Interviewer: The binder covers a patch of strands and neighbouring loops on a YdhG-like domain-containing protein from a Gemmatimonadota bacterium.

The target is: MRALLATIAPTQQRLTATVRRWLRARLPAAHELVYEYADCVVLSFSPSGRGMEGILGIRTSEDEVRVYFNPGKGLADPEKLLQGTAKLTRWITVESAATLKRPAVVALVDQAIARNRIPFVHTGLGPVTIQSLRSKK

The starting minibinder, 63 residues long, is: QRKRTPKEEVRHLARQFERMKRRGRIRSPRSERRFERLAREFEDVDDDFSLSRILEEMAQILQ

In silico complex, binder last:
């Protein structure tokens, strides 16, 4: 009945909010797509409002906050922070707000933004939408 | 149950796709092939961000 975010521990909620604000400051025109699942919440930042074109994301569960990079494969990562085995996407664990201040983390985010070739459809603040995954309406 | 895990969502959509395919309700052969390609891509991913991207596209094909 309640949204998953309401059931995640307050510390995880606060850290997620911090990461979200940090990414929105870097991508103010991005369309923020919210996917709610039984065991996690995924936030995707898309230039176009399509999930397939999301370039950065946040996954929050009971015990972890991650930032995702699409693509993450091929980003310069001299400190070897990137994790994941998917074809293109990679992620890092965010232990606290201090993670976001590390130059290596900032550099990964800057590279992901710089590599994007999809035009942003919004010139002002991008919308936030809760996505439906139903096959029929 | 109202909410599913990401993997449960894919299984749900895959079952819907097979039902629609059997009934001739998939809009085109191109849509059918695209769904099948996404389903194969799903088999190679293990993260909820990648799954969310794939799921949204799969759901749109079935609309």
């Amino acid at each position: 009945m309640r949204a998953l975010l309401a059931t995640i521990a307050p510390t995880q909620q606060r850290l997620t909010a911090t990461v979200r604000r940090w990414l929105r400051a870097r991508l103010p025109a991005a369309h923020e797509l919210v996917y709610e699942y039984a065991d996690c919440v995924v936030l995707s930042f898309s230039p176009s409002g399509r999930g397939m074109e999301g370039i950065l994301g946040i996954r929050t569960s009971e015990d972890e906050v991650r930032v995702y990079f699409n693509p993450g494969k091929g980003l310069a990562d001299p400190e070897k922070l990137l994790q994941g085995t998917a074809k293109l996407t990679r992620w890092i664990t965010v232990e606290s707000a201090a993670t976001l201040k590390r130059p290596a983390v900032v550099a990964l985010v800057d590279q992901a933004i710089a590599r994007n070739r999809i035009p942003f459809v919004h010139t002002g603040l991008g919308p936030v939408t809760i996505q439906s995954l139903r096959s029929k309406k | 149950q109202r909410k599913r895990t990401p993997k449960e969502e894919v299984r749900h959509l895959a079952r819907q796709f097979e039902r629609m395919k059997r009934r001739g309700r998939i809009r085109s052969p191109r849509s059918e092939r695209r769904f099948e390609r996404l389903a194969r891509e799903f088999e190679d991913v293990d993260d909820d961000f990648s799954l969310s991207r794939i799921l949204e596209e799969m759901a749109q094909i079935l609309q």

What does that surface offer?

Designer: The target presents aromatic Y35, Y37 and Y68, nonpolar M52 and L133, and positively charged R50 and R59. The binder meets them mainly with its third helix. Every structure and outcome here is a computational prediction, with nothing measured in a lab.

Interviewer: The first mutant combines K3→I and S52→A. Binder K3, in the opening loop, lies against target E36, Y37 and A38, while S52, in the third helix, touches target Y35 and hydrogen-bonds to Y37.

Designer: It underperforms the start badly in silico, with no reliable placement on the target. Losing the serine's hydrogen bond may matter, but neither edit is isolated.

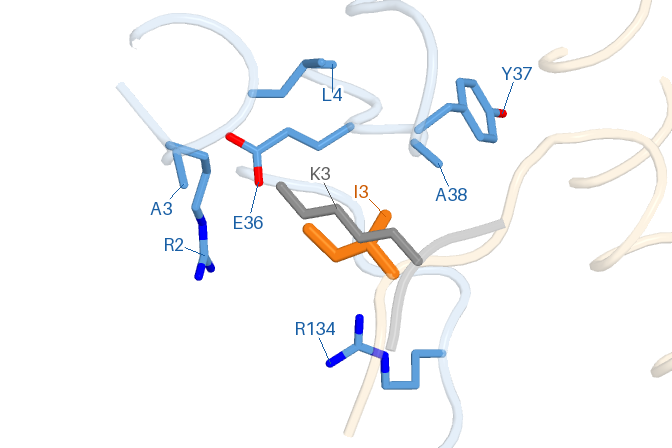
K3→I near target E36, Y37 and A38, with the old side chain gray, the new one orange and target residues blue. These views use one predicted model apiece and draw its polar contacts as dashes; the description keeps to bonds found in a majority of the models.

Interviewer: What about D48→N with F49→M, early in the third helix? Binder D48 touches target C40 and forms a salt bridge with R59. The phenylalanine rests against target S44, L56, G57, Y68, N70 and T89.

Designer: The modelled interaction gets much weaker, and the binder's position becomes uncertain. The missing charge, the missing ring or both could be responsible.

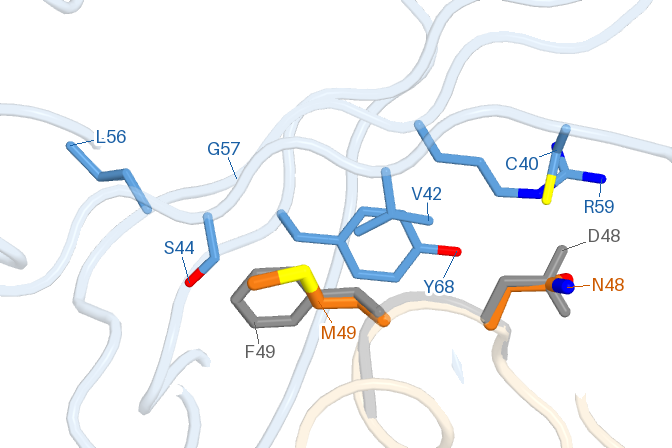
D48→N and F49→M beside target S44, L56, R59 and Y68.

Interviewer: And R2→V with Q16→E? Binder R2 has no stable partner, and Q16, in the first helix, hydrogen-bonds to target S135.

Designer: Performance in silico is about level. The valine finds no lasting contact and the glutamate only grazes target S135, suggesting that little depends on that bond.

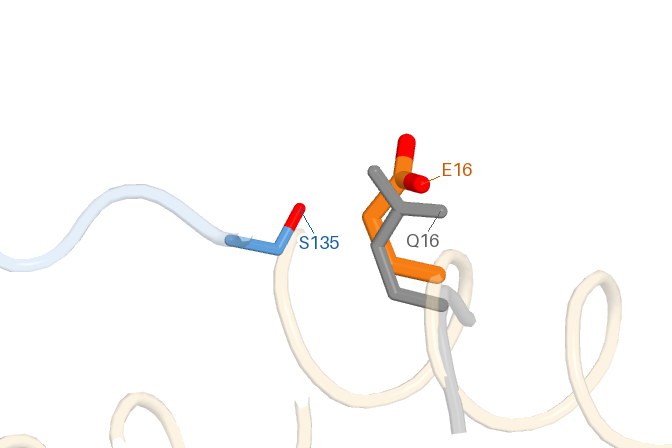
Q16→E beside target S135.

Interviewer: How about D47→N with D48→Q? Binder D47, in a loop, touches target Y68 and hydrogen-bonds to T89, next to the aspartate that pairs with target R59.

Designer: This mutant underperforms by a wide margin in silico, and no dependable arrangement emerges. Neutralizing both acids near a target arginine may be the cause.

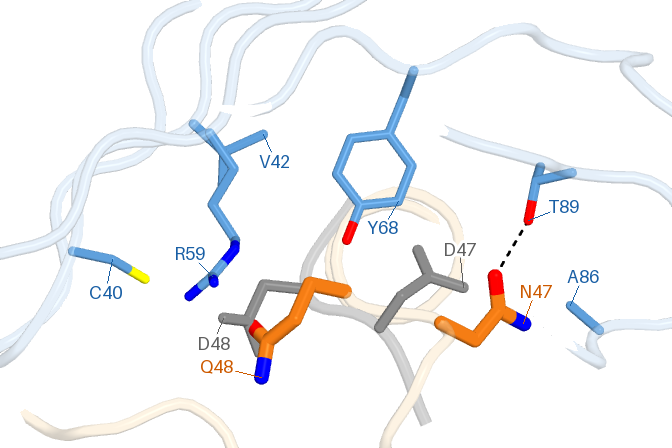
D47→N and D48→Q near target R59, Y68 and T89.

Interviewer: What does Q16→E do alone, at that bond to target S135?

Designer: The modelled interaction is essentially unchanged. Glutamate makes the bond here, so serine apparently accepts either partner.

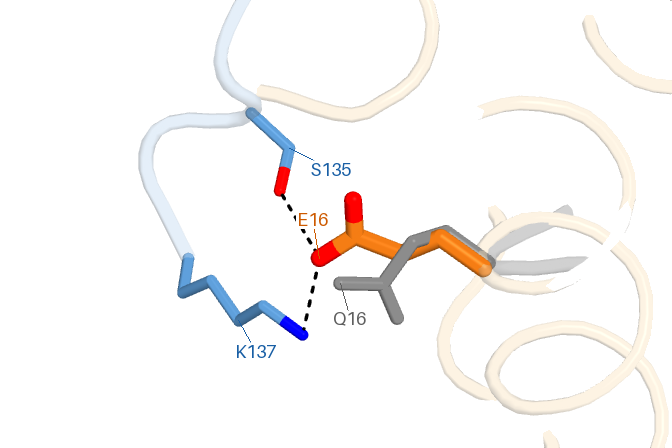
Q16→E with target S135 and K137.

Interviewer: Binder A59, in the third helix, sits against target L133. What follows from A59→D?

Designer: It roughly ties in silico. Aspartate contacts target R134 and hydrogen-bonds to its backbone, while binder E56 loses its bond to the backbone of target G51. Gains and losses may cancel.

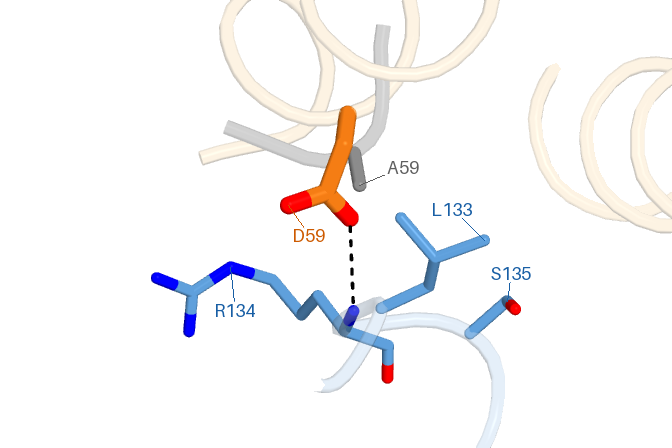
A59→D beside target L133, R134 and S135.

Interviewer: Next is P6→D with D48→N. The proline, in the first helix, leans on target Y37, and the aspartate pairs with target R59.

Designer: The modelled interaction weakens sharply, leaving no trustworthy placement. Putting a charge against the tyrosine could hurt, as could removing the salt bridge. The start remains the best design so far.

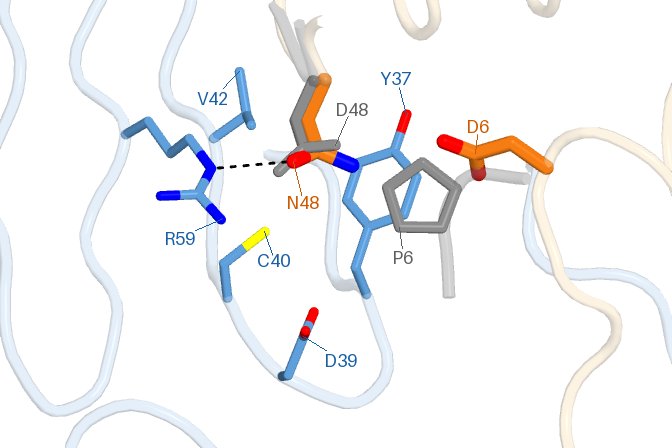
P6→D and D48→N near target Y37, D39, C40 and R59.

Interviewer: What of K3→L with L55→A? The lysine touches target E36, Y37 and A38, and binder L55, in the third helix, touches target Y37 and L133.

Designer: It far outperforms the start in silico, and both edits carry forward. Binder L3 keeps target Y37 and A38, while A55 keeps only target L133. The hydrogen bond from binder D47 to target T89 gives way to one from binder R53. Leucine may suit the tyrosine's nonpolar face, and alanine may relieve crowding, but their shares cannot be separated.

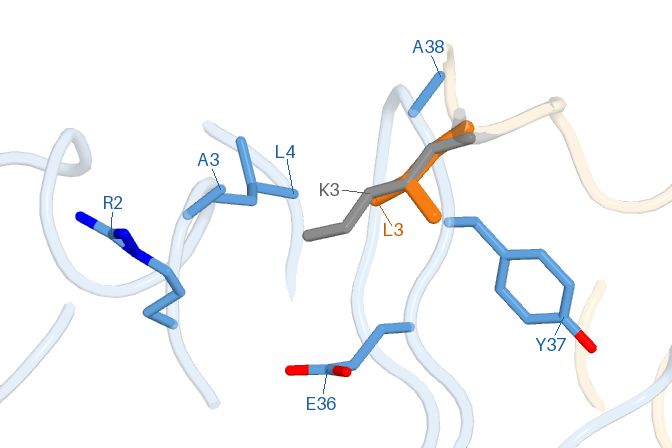
K3→L near target E36, Y37 and A38.

Interviewer: On that background, what about Q60→D? This third-helix glutamine has no regular contact with the target.

Designer: Little changes in silico. Aspartate finds no partner either, which probably explains it.

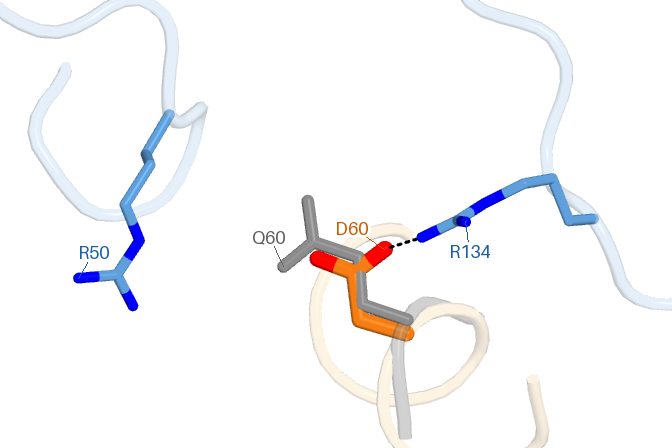
Q60→D with target R50 and R134.

Interviewer: Binder R34, in the second helix, sits near the like charge of target R50. How does R34→N fare?

Designer: The modelled interaction gets weaker. Asparagine makes no lasting contact, binder S52 shifts from target Y35 to V42, and binder D48 approaches the negative charge of target D39. Those shifts may outweigh any relief from repulsion.

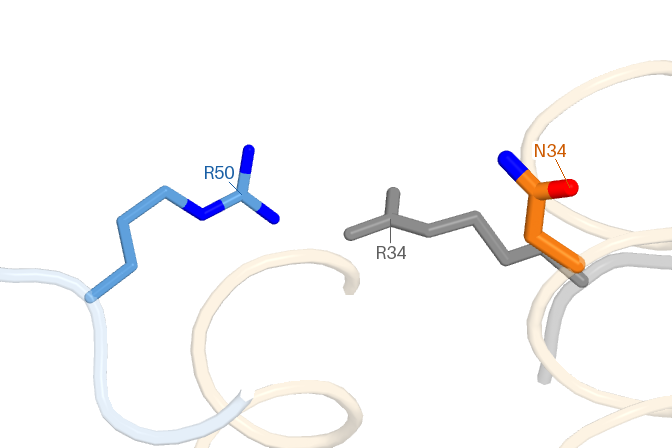
R34→N near target R50.

Interviewer: And D47→R with F49→L? Both original residues touch target Y68, and the phenylalanine also meets target S44, L56 and G57.

Designer: It underperforms heavily in silico, and the binder cannot be placed with confidence. Leucine, like methionine, may be a poor substitute for a flat ring, though each comes with another edit.

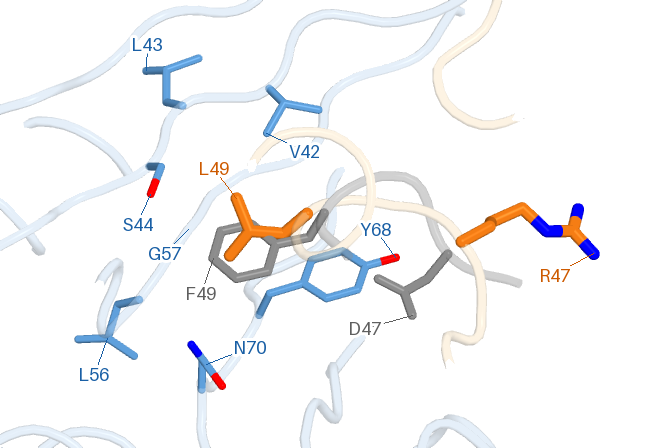
D47→R and F49→L near target S44, L56, G57 and Y68.

Interviewer: Binder E9, in the first helix, touches target L133. What happens with E9→F?

Designer: A weaker modelled interaction results. The ring reaches target L133 and R134, while binder R53 trades its hydrogen bond with target T89 for one with the backbone of M52. These contacts don't clearly explain the decline.

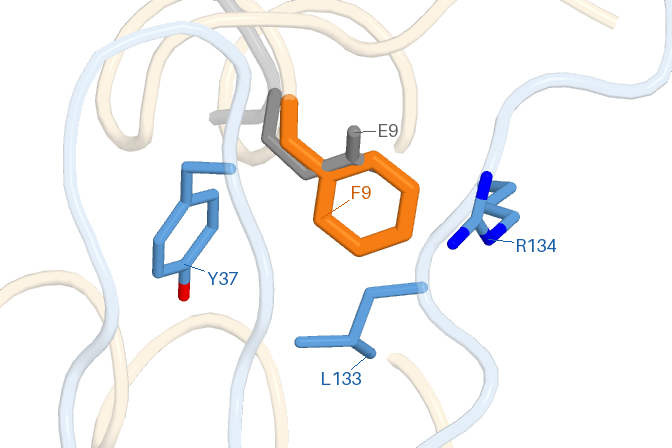
E9→F beside target Y37, L133 and R134.

Interviewer: What about Q60→R, again replacing the glutamine without a partner?

Designer: It outperforms the best design so far in silico and is kept. The arginine lies against target R50 despite their like charges. Arginines can stack their flat ends, so packing may offset the repulsion.

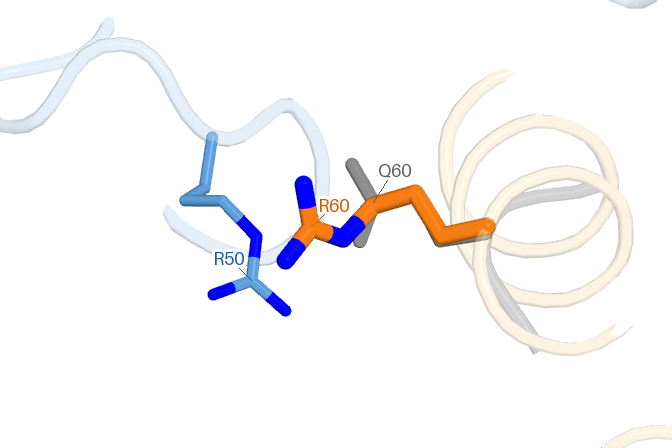
Q60→R beside target R50.

Interviewer: Then comes R25→K with R60→Y. Binder R25, in a loop, just brushes target K137, and R60 rests on target R50.

Designer: The pair underperforms in silico. Tyrosine still meets target R50, but lysine has no steady partner, and binder A55 and A59 both leave target L133. That lost packing may be the cost, whichever edit causes it.

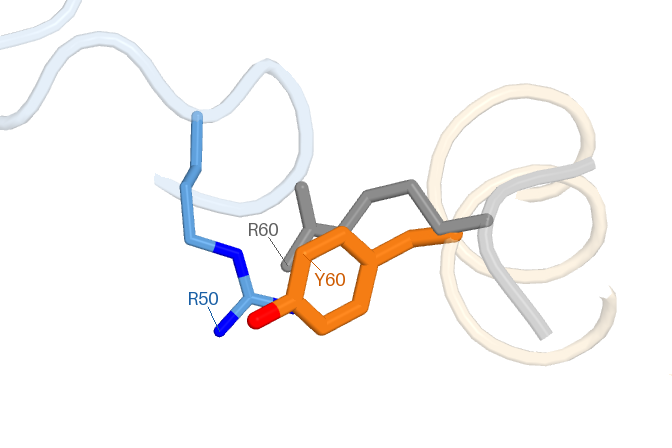
R60→Y beside target R50.

Interviewer: Binder E56, in the third helix, hydrogen-bonds to target Y35, Q131 and the backbone of G51. What does E56→D do?

Designer: The modelled interaction holds about steady. The shorter acid keeps those bonds, which probably makes it tolerable. Packing on target L133 loosens here too, perhaps offset by binder D47 regaining its bond to target T89.

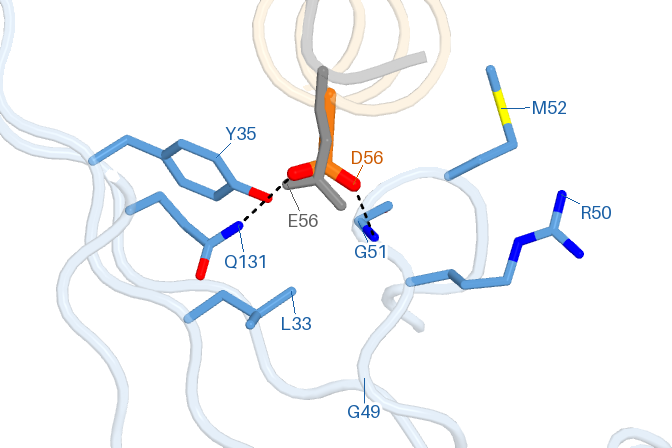
E56→D among target Y35, G51 and Q131.

Interviewer: How about R27→P in a loop and D44→E in the second helix? Neither original residue consistently touches the target.

Designer: The result in silico is much the same. Proline has no stable contact and glutamate only skims target A86, so both seem peripheral.

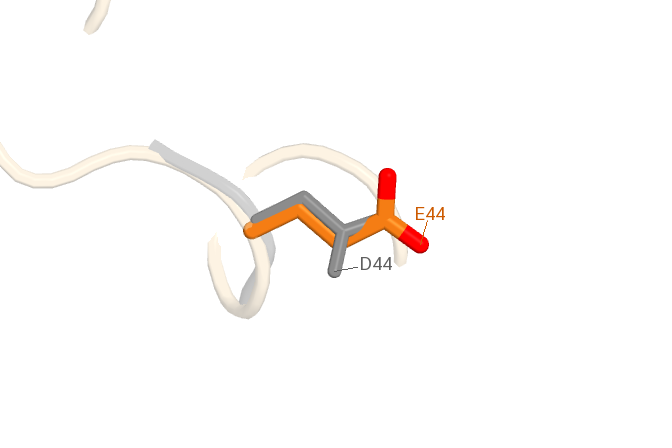
D44→E, with no target residue close enough to be drawn.

Interviewer: And D48→N with R53→I? The aspartate meets target C40 and R59. Binder R53, in the third helix, lies on target G51 and M52 and hydrogen-bonds to the latter's backbone.

Designer: The modelled interaction gets weaker. Both replacements keep their neighbours, but the salt bridge and hydrogen bond vanish, and binder F49 loses target S44 and L56. The polar links may help seat that ring.

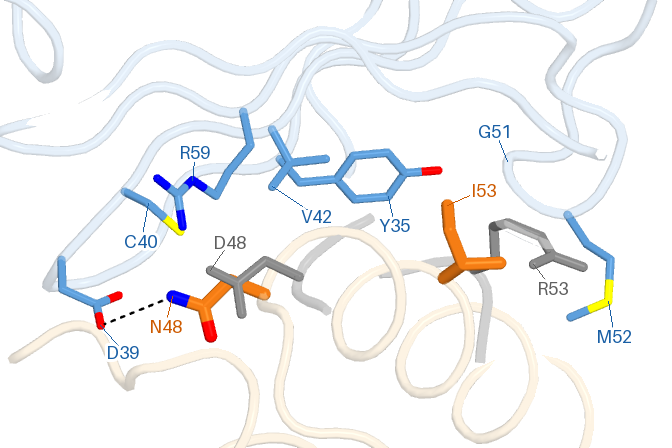
D48→N and R53→I near target C40, G51, M52 and R59.

Interviewer: Which design comes out best overall?

Designer: The one carrying K3→L, L55→A and Q60→R, which far outperforms the start in silico and has a confidently predicted interface.

Its sequence is: QRLRTPKEEVRHLARQFERMKRRGRIRSPRSERRFERLAREFEDVDDDFSLSRIAEEMARILQ

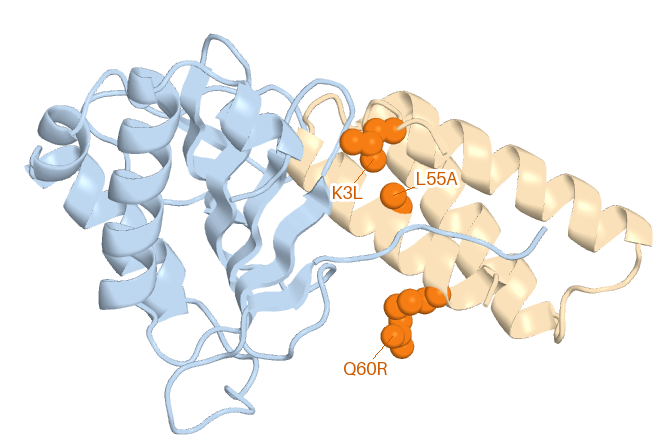
The final complex, with the target pale blue, the binder pale orange and side chains that differ from the start as orange spheres.

Interviewer: So what does this target want from a binder?

Designer: The predictions favor an interface built on the third helix. It has an acid at binder position 48 facing target R59, an aromatic ring at 49 against target L56 and Y68, a small hydroxyl at 52 for target Y37, and arginine at 53 along target M52. The evidence for all four comes from paired edits. At binder position 56, either acid serves target Y35 and Q131.

Around that core, they favor leucine at binder position 3 together with alanine at 55, proline kept at 6, and arginines at 34 and 60 near target R50. They argue against phenylalanine at binder position 9, against combinations that neutralize D48 or replace F49, and against removing an arginine merely because a like charge sits nearby.